Interviewer: The target is a TusA family sulfurtransferase from Shewanella: MQIFDLKTTRCPEAMIYVRRALSSAISDNFKGDLQLRTIEQSMKRDLPYYLAQLEHSDVKLISAITSPLEESVKERWLEDAEAIEDDLLNIDEQIIFNIKFS

The starting antibody Fv, numbered sequentially along each chain, is: VH: QVQLVQSGAEVRKPGASVTVSCKTSGYTSTDLSIVWVRQAPGQGLEWMGVIRRRRNTKYFAQKFKGRVTLTRDTSTSTVFMELSSLRSDDTAIYYCARYGTLPLRFGSTEYLVFWGQGTLVTVSS VL: DIVMTQSPLSLPVTPGEAASISCRSSQSLLSSDGYTYLDWYLQKPGQSPQLLIYLVSNRATGVPHRFSGSGSGTEFTLKISRVEAEDVGVYYCMQDLKTGTFGQGTKVEIK

Folding the sequences together gives this model.
Amino acid sequence: MQIFDLKTTRCPEAMIYVRRALSSAISDNFKGDLQLRTIEQSMKRDLPYYLAQLEHSDVKLISAITSPLEESVKERWLEDAEAIEDDLLNIDEQIIFNIKFS
Amino acid sequence: QVQLVQSGAEVRKPGASVTVSCKTSGYTSTDLSIVWVRQAPGQGLEWMGVIRRRRNTKYFAQKFKGRVTLTRDTSTSTVFMELSSLRSDDTAIYYCARYGTLPLRFGSTEYLVFWGQGTLVTVSS
Amino acid sequence: DIVMTQSPLSLPVTPGEAASISCRSSQSLLSSDGYTYLDWYLQKPGQSPQLLIYLVSNRATGVPHRFSGSGSGTEFTLKISRVEAEDVGVYYCMQDLKTGTFGQGTKVEIK
């Protein structure tokens, strides 16, 4: 299981990073499971759309689940300067995408 | 180029306190998380505590809680570690260290890559 | 505090042999952010510690492929598939969830 946590990154950067990472994984023939995490709600549409447009039979979206964003995770992001408090205002959820590279 | 430069060697008597400074030099030095690690002669590494960047949140190993004080002077890009109530078994080399960033295909992570030169603290009667 | 226990503490090896070092933590190193915060460091004689493996299994830049890390939860292993003379030193596992903890160290030396 590999984890790609975008943390507080927003689009368009979030999808740029995701497209780059997924293209690299395909090019390198990566196999396994990827869990991608984001607070960017637009990715509910954009990531599935991108994966569908790839038409790559070996790369599949298994699930997209909305999950609570734990306070301990937010605190760690603030401590590490991955976020400022304004980035987390009214953010209580994240989206977890499970992607399989067969 | 980031460097961590520590203050010089110290000699103290039991019961005293010592302060070791760790100055960061280079491009971006005032907003860094600094970890303190010590190594007694012939012994392994011992993690002491951390002062986190930005909010100066501090965490300490239980063994040192109450005896270690970490402070930051942002105007000089310097972190200070004070160890009080010294005992002879506090004789060690004290290191400051900071995190570097490693790229991953899926994101990035941090690790302790930048270490100060070490400061020998000798506690003897 | 999370206790890190290494085994063995001393590991004499013949050059070309494989070596294996175990590390056990007193609690899971899996964080709620999904990362497992277990690193391996090597301290060569007279030097500062250097990163070898991060996040269980990732080799740091310039680390030879004969080094590999594995494990999950509370049990972790560092393997050297073929020990070379330059690999001598003390190997430490380290957890870094919130506070840090080093293992006791494993001294690898040529016999």

Designer: All structures and binding effects here come from a prediction model, not from experiments.

Interviewer: What does VH G107R, in CDR-H3, do?

Designer: It makes a far poorer predicted binder. The glycine only grazes target F4, and with arginine there is no reliable model of the complex. A long, charged side chain may not fit there.

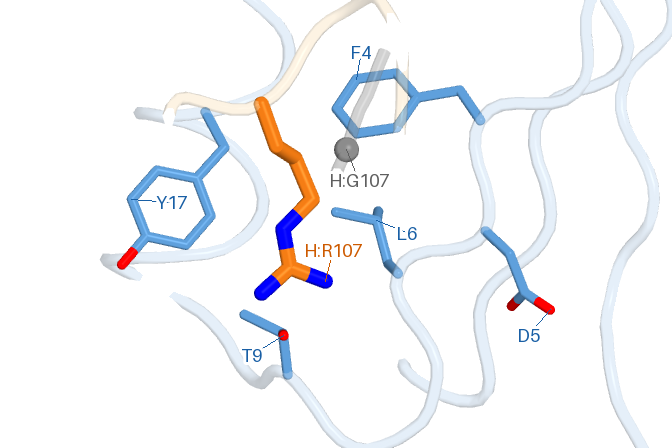
VH G107R near target F4, D5, L6, T9 and Y17, with the old residue gray, the new one orange and target residues blue. Only one of the repeated predictions is pictured each time, with dashes for its possible hydrogen bonds; the description keeps to bonds found in a majority of the models.

Interviewer: What about VH T57Y/R105F/G107Y with VL S32Q?

Designer: This mutant is predicted to bind far more poorly, and its placement is uncertain. In the parent sequence, VH R105 lies against target A25 and F30 and forms a salt bridge with D28, which phenylalanine cannot make. VL S32 hydrogen-bonds to target S72, and VH T57 brushes target E79. Bulk at VH 107 is again a suspect, but any of these changes could contribute.

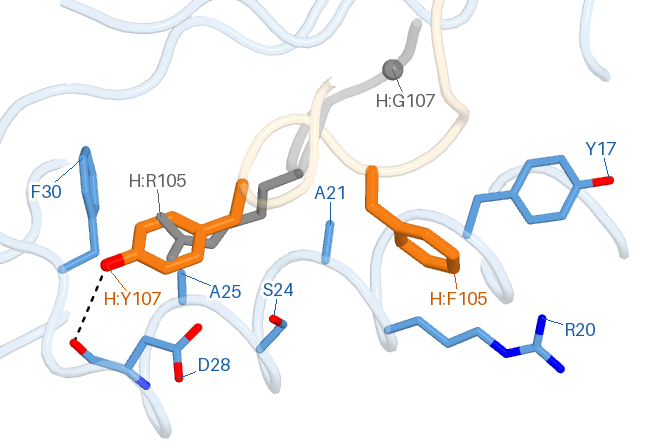
VH R105F/G107Y with target Y17, R20, A21, S24, A25, D28 and F30.

Interviewer: And a small side chain, VH G107S?

Designer: Even that is a far poorer predicted binder, with no dependable pose. Serine adds little beside target F4, so either space is very tight or the loop needs a backbone shape that glycine adopts most easily.

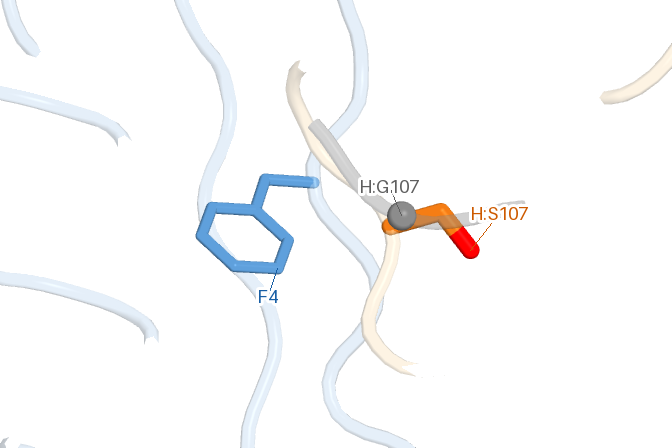
VH G107S beside target F4.

Interviewer: How does VH R52K/T57N/Y59R/F106W, spanning CDR-H2 and CDR-H3, fare?

Designer: Predicted binding is far poorer, and no clear complex emerges. In the parent sequence, VH R52 forms salt bridges with target E79 and D80, while VH Y59 hydrogen-bonds to that same glutamate. VH F106 nestles among target Q2, F4, A21, A25, F30 and L34. Tryptophan may be too large for this mostly hydrophobic pocket, though its effect is not isolated.

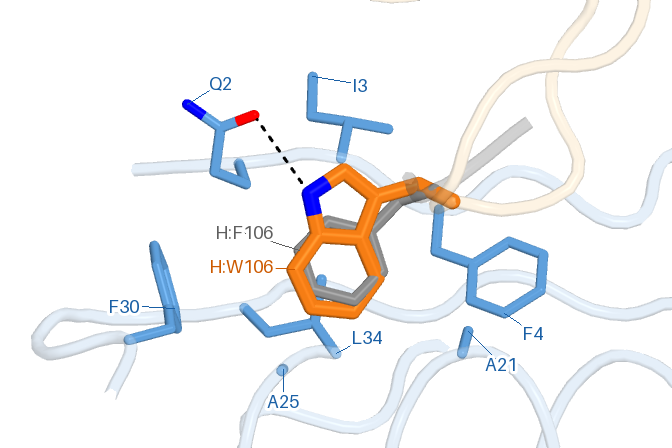
VH F106W among target Q2, I3, F4, A21, A25, F30 and L34.

Interviewer: What happens with VH G107P?

Designer: It is a far poorer predicted binder that cannot be placed with confidence. Proline restricts the backbone and removes its amide hydrogen, so the result fits a need for glycine's flexibility or small size next to target F4.

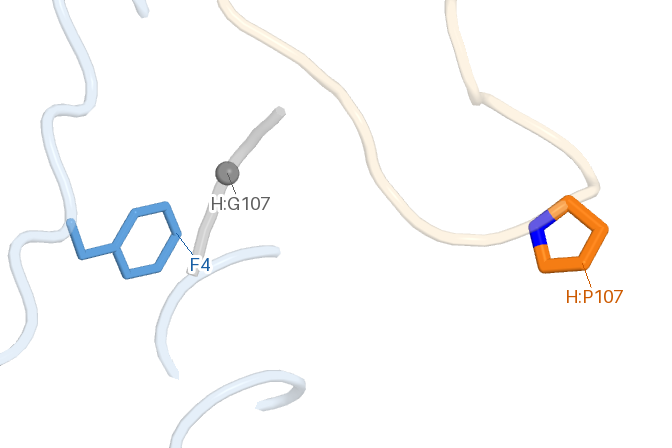
VH G107P, overlaid on the parent pose, beside target F4.

Interviewer: And VH S29R/Y111A, in CDR-H1 and CDR-H3?

Designer: That is a far better predicted binder, and it becomes the parent sequence. Direct contacts explain little: neither old residue touches the target steadily, nor does VH A111, and VH R29 only skims target E82. Elsewhere, VH S33 gains a hydrogen bond to the backbone of target E79. VH R53 trades its backbone bond to target D80, and its packing on D80 and A81, for bonds to the L78 and A81 backbone. The loops may settle differently, but neither change can be credited alone.

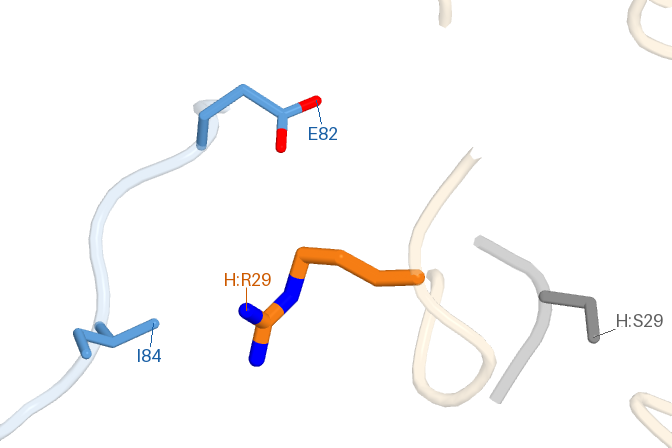
VH S29R, with the two binders superimposed, near target E82 and I84.

Interviewer: What comes of VH R29D/R54G/E110V with VL L97E?

Designer: A better predicted binder, so all four changes carry forward. VH E110 has a salt bridge to target K7 but presses against acidic D80; valine rests on target E79 and D80 without a charge, which may ease repulsion. VH R54G gives up contacts with target L78 and E79 and a salt bridge to E85. VH D29 hardly reaches target A81, and VL E97 keeps the backbone hydrogen bond to target R76. Which change helps is unresolved.

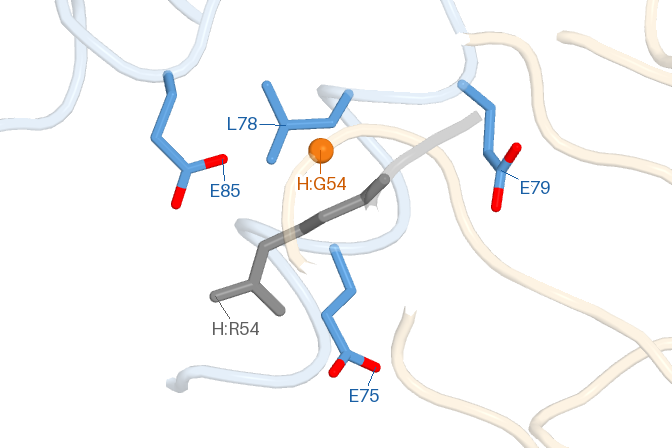
VH R54G with target E75, L78, E79 and E85.

Interviewer: What does VH F106L do by itself?

Designer: It gives a far poorer predicted binder, with no trustworthy pose. Leucine is still hydrophobic, but it is smaller and lacks the flat ring. The pocket lined by target F4, A21, A25, F30 and L34 apparently needs phenylalanine's shape as well as its nonpolar character.

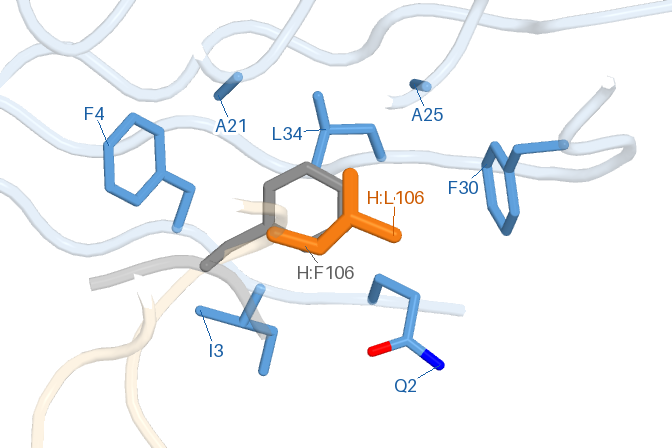
VH F106L among target Q2, I3, F4, A21, A25, F30 and L34.

Interviewer: How about VH F106Y with VL D33H/G34A/Y37E in CDR-L1?

Designer: The mutant is a far poorer predicted binder, and its position is unresolved. Tyrosine would bring a hydroxyl into the nonpolar pocket. In the parent sequence, VL D33 bonds through its backbone to target R37, VL G34 skims target I3 and R37, and VL Y37 leans on target R76. Disturbing either patch could account for the loss.

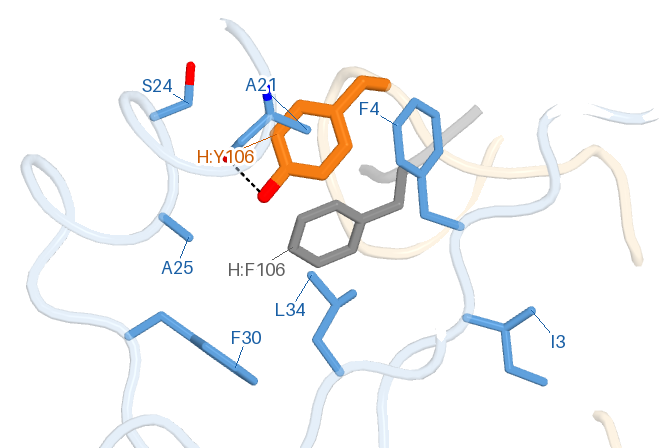
VH F106Y among target I3, F4, A21, S24, A25, F30 and L34.

Interviewer: And VH Y27F/T101S/R105Q/F106H?

Designer: Modelled binding is far poorer, without a convincing complex. In the parent sequence, VH Y27 has no steady contact, VH T101 hydrogen-bonds to target D80, and VH R105 lies on target F30. Histidine offers the pocket a smaller, more polar ring, a plausible cause that cannot be separated from the other changes.

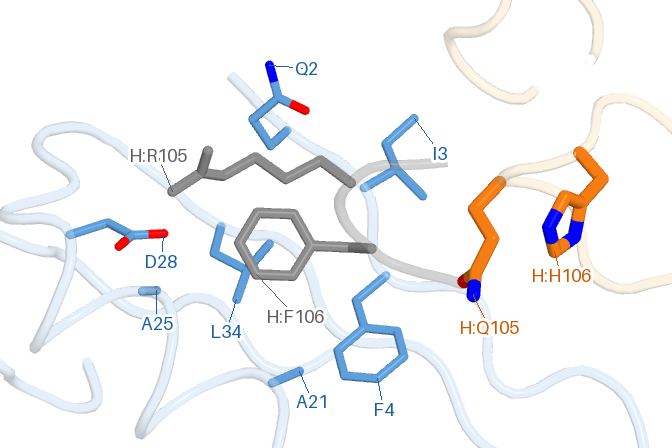
VH R105Q/F106H, overlaid on the parent pose, with target Q2, I3, F4, A21, A25, D28 and L34.

Interviewer: Where does VL D33P land?

Designer: It is a poorer predicted binder. The backbone hydrogen bond to target R37 survives, and VL Y35 gains packing against target D5, but VL S32 loses a hydrogen bond to target E70. Proline may reshape CDR-L1 enough to move its neighbors.

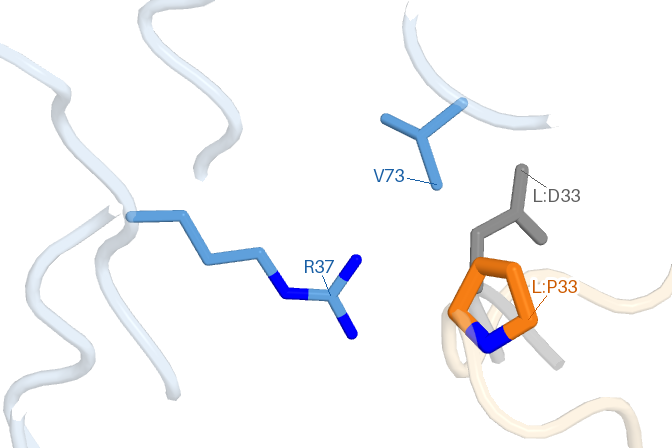
VL D33P beside target R37 and V73.

Interviewer: What about VH D29R, which puts arginine back in CDR-H1?

Designer: It is a better predicted binder and becomes the parent sequence. Aspartate scarcely meets target A81, whereas arginine forms a salt bridge with target E85, so positive charge seems to suit this acidic stretch. VH L32 and R53 gain packing on target A81 and L78, respectively. There are apparent costs: VH R55 loses its bridge to target E85, VH D31 comes close to that like charge, and VH R53 loses its bond to the target A81 backbone. The result also suggests that the earlier mutant containing VH R29D improves despite that change.

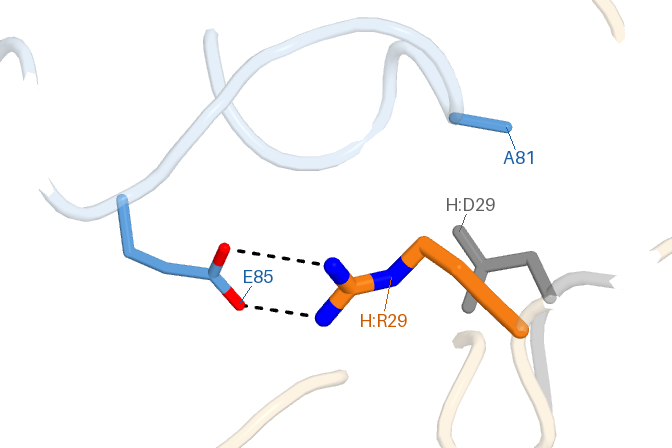
VH D29R with target A81 and E85.

Interviewer: And VH Y59W, in CDR-H2?

Designer: Predicted binding is about the same, so the parent sequence stays. Tyrosine by now only brushes target E75, and tryptophan makes no steady contact. The position seems peripheral in this pose.

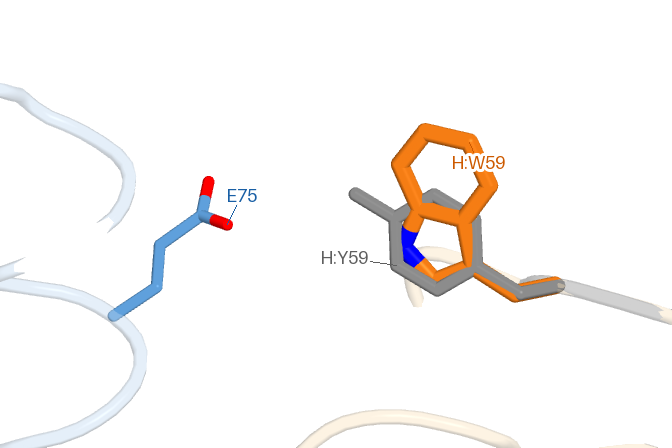
VH Y59W near target E75.

Interviewer: How does VH L32M/Y99K/G107L/V110R compare?

Designer: It is a far poorer predicted binder, and the pose shifts. VH L107 packs against target F4, L6 and Y17, while VH K99 and R110 form salt bridges with target E82 and D80, respectively. However, that arginine sits near the like charge of target R76. Packing by VH Y27 and L32 on target A81 disappears, as does the bridge from VH R29 to target E85. The new contacts may come at the cost of displacing CDR-H1.

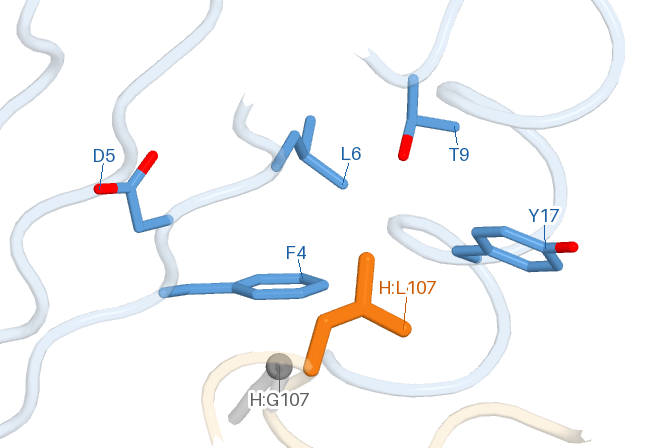
VH G107L with target F4, D5, L6, T9 and Y17.

Interviewer: What about VH V110I with VL Y35S/A60F/E97F?

Designer: Expected binding is far poorer. VH 110 loses its packing on target E79 and D80, and serine at VL 35 does not replace the ring against target I3. VL F97 settles on target S72, while VL 60 has no steady contact either way. The bridge from VH R29 to target E85 also goes. Lost packing probably matters, but no change is isolated.

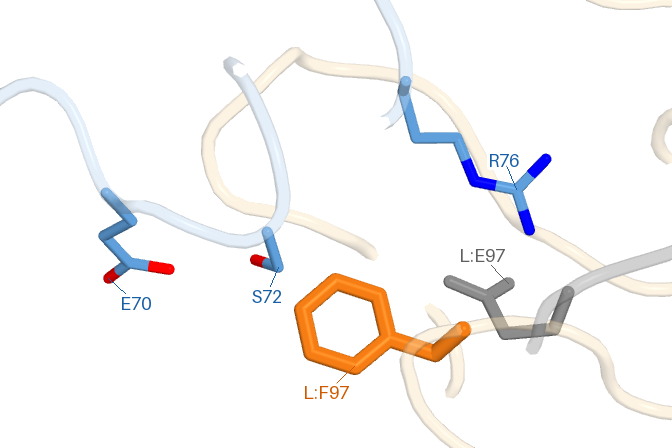
VL E97F near target E70, S72 and R76.

Interviewer: And VH Y27F with VL D96P, in CDR-L3?

Designer: The pair makes a poorer predicted binder. VH 27 no longer rests on target A81, and VL 96 loses its backbone hydrogen bond to target R76, perhaps because proline constrains the loop. VH R105 gains a salt bridge to target D28, but VH R53 loses its packing on target L78. Either change could be responsible.

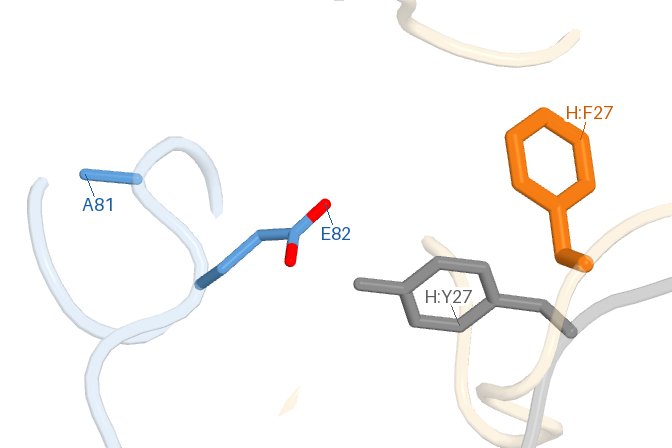
VH Y27F near target A81 and E82.

Interviewer: Which sequence is best overall?

Designer: The one carrying VH S29R/R54G/E110V/Y111A and VL L97E. It is a far better predicted binder than the start, with a confidently modelled interface: VH: QVQLVQSGAEVRKPGASVTVSCKTSGYTRTDLSIVWVRQAPGQGLEWMGVIRRGRNTKYFAQKFKGRVTLTRDTSTSTVFMELSSLRSDDTAIYYCARYGTLPLRFGSTVALVFWGQGTLVTVSS VL: DIVMTQSPLSLPVTPGEAASISCRSSQSLLSSDGYTYLDWYLQKPGQSPQLLIYLVSNRATGVPHRFSGSGSGTEFTLKISRVEAEDVGVYYCMQDEKTGTFGQGTKVEIK

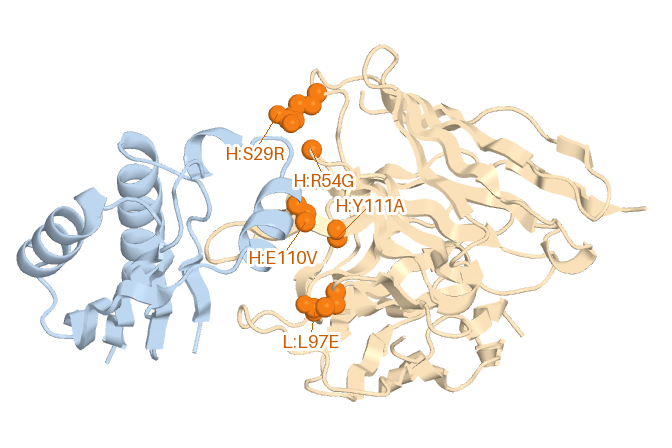
The whole final complex, with the target pale blue, the binder pale orange and side chains that differ from the start as orange spheres.

Interviewer: What does this target want from a binder?

Designer: The predictions most clearly favor phenylalanine at VH 106, filling the hydrophobic pocket around target F4 and F30, with glycine beside it at VH 107.

Along the target's acidic stretch from E75 to E85, they favor arginine at VH 29. VH R52 and R53 add salt bridges, VH S33 and T101 supply hydrogen bonds, and VH Y27, L32, Y99 and V110 provide packing. Support for VH G54, V110 and A111 and for VL E97 comes only from combined changes. On VL, the models favor tyrosines at 35 and 37, against target I3 and R76, and backbone hydrogen bonds from VL 33 and 96 to target R37 and R76.

They argue against replacing VH F106 or G107, even conservatively, and against aspartate at VH 29 or proline at VL 33. Less certainly, they also disfavor proline at VL 96 and new contacts that pull CDR-H1 away from target A81 and E85.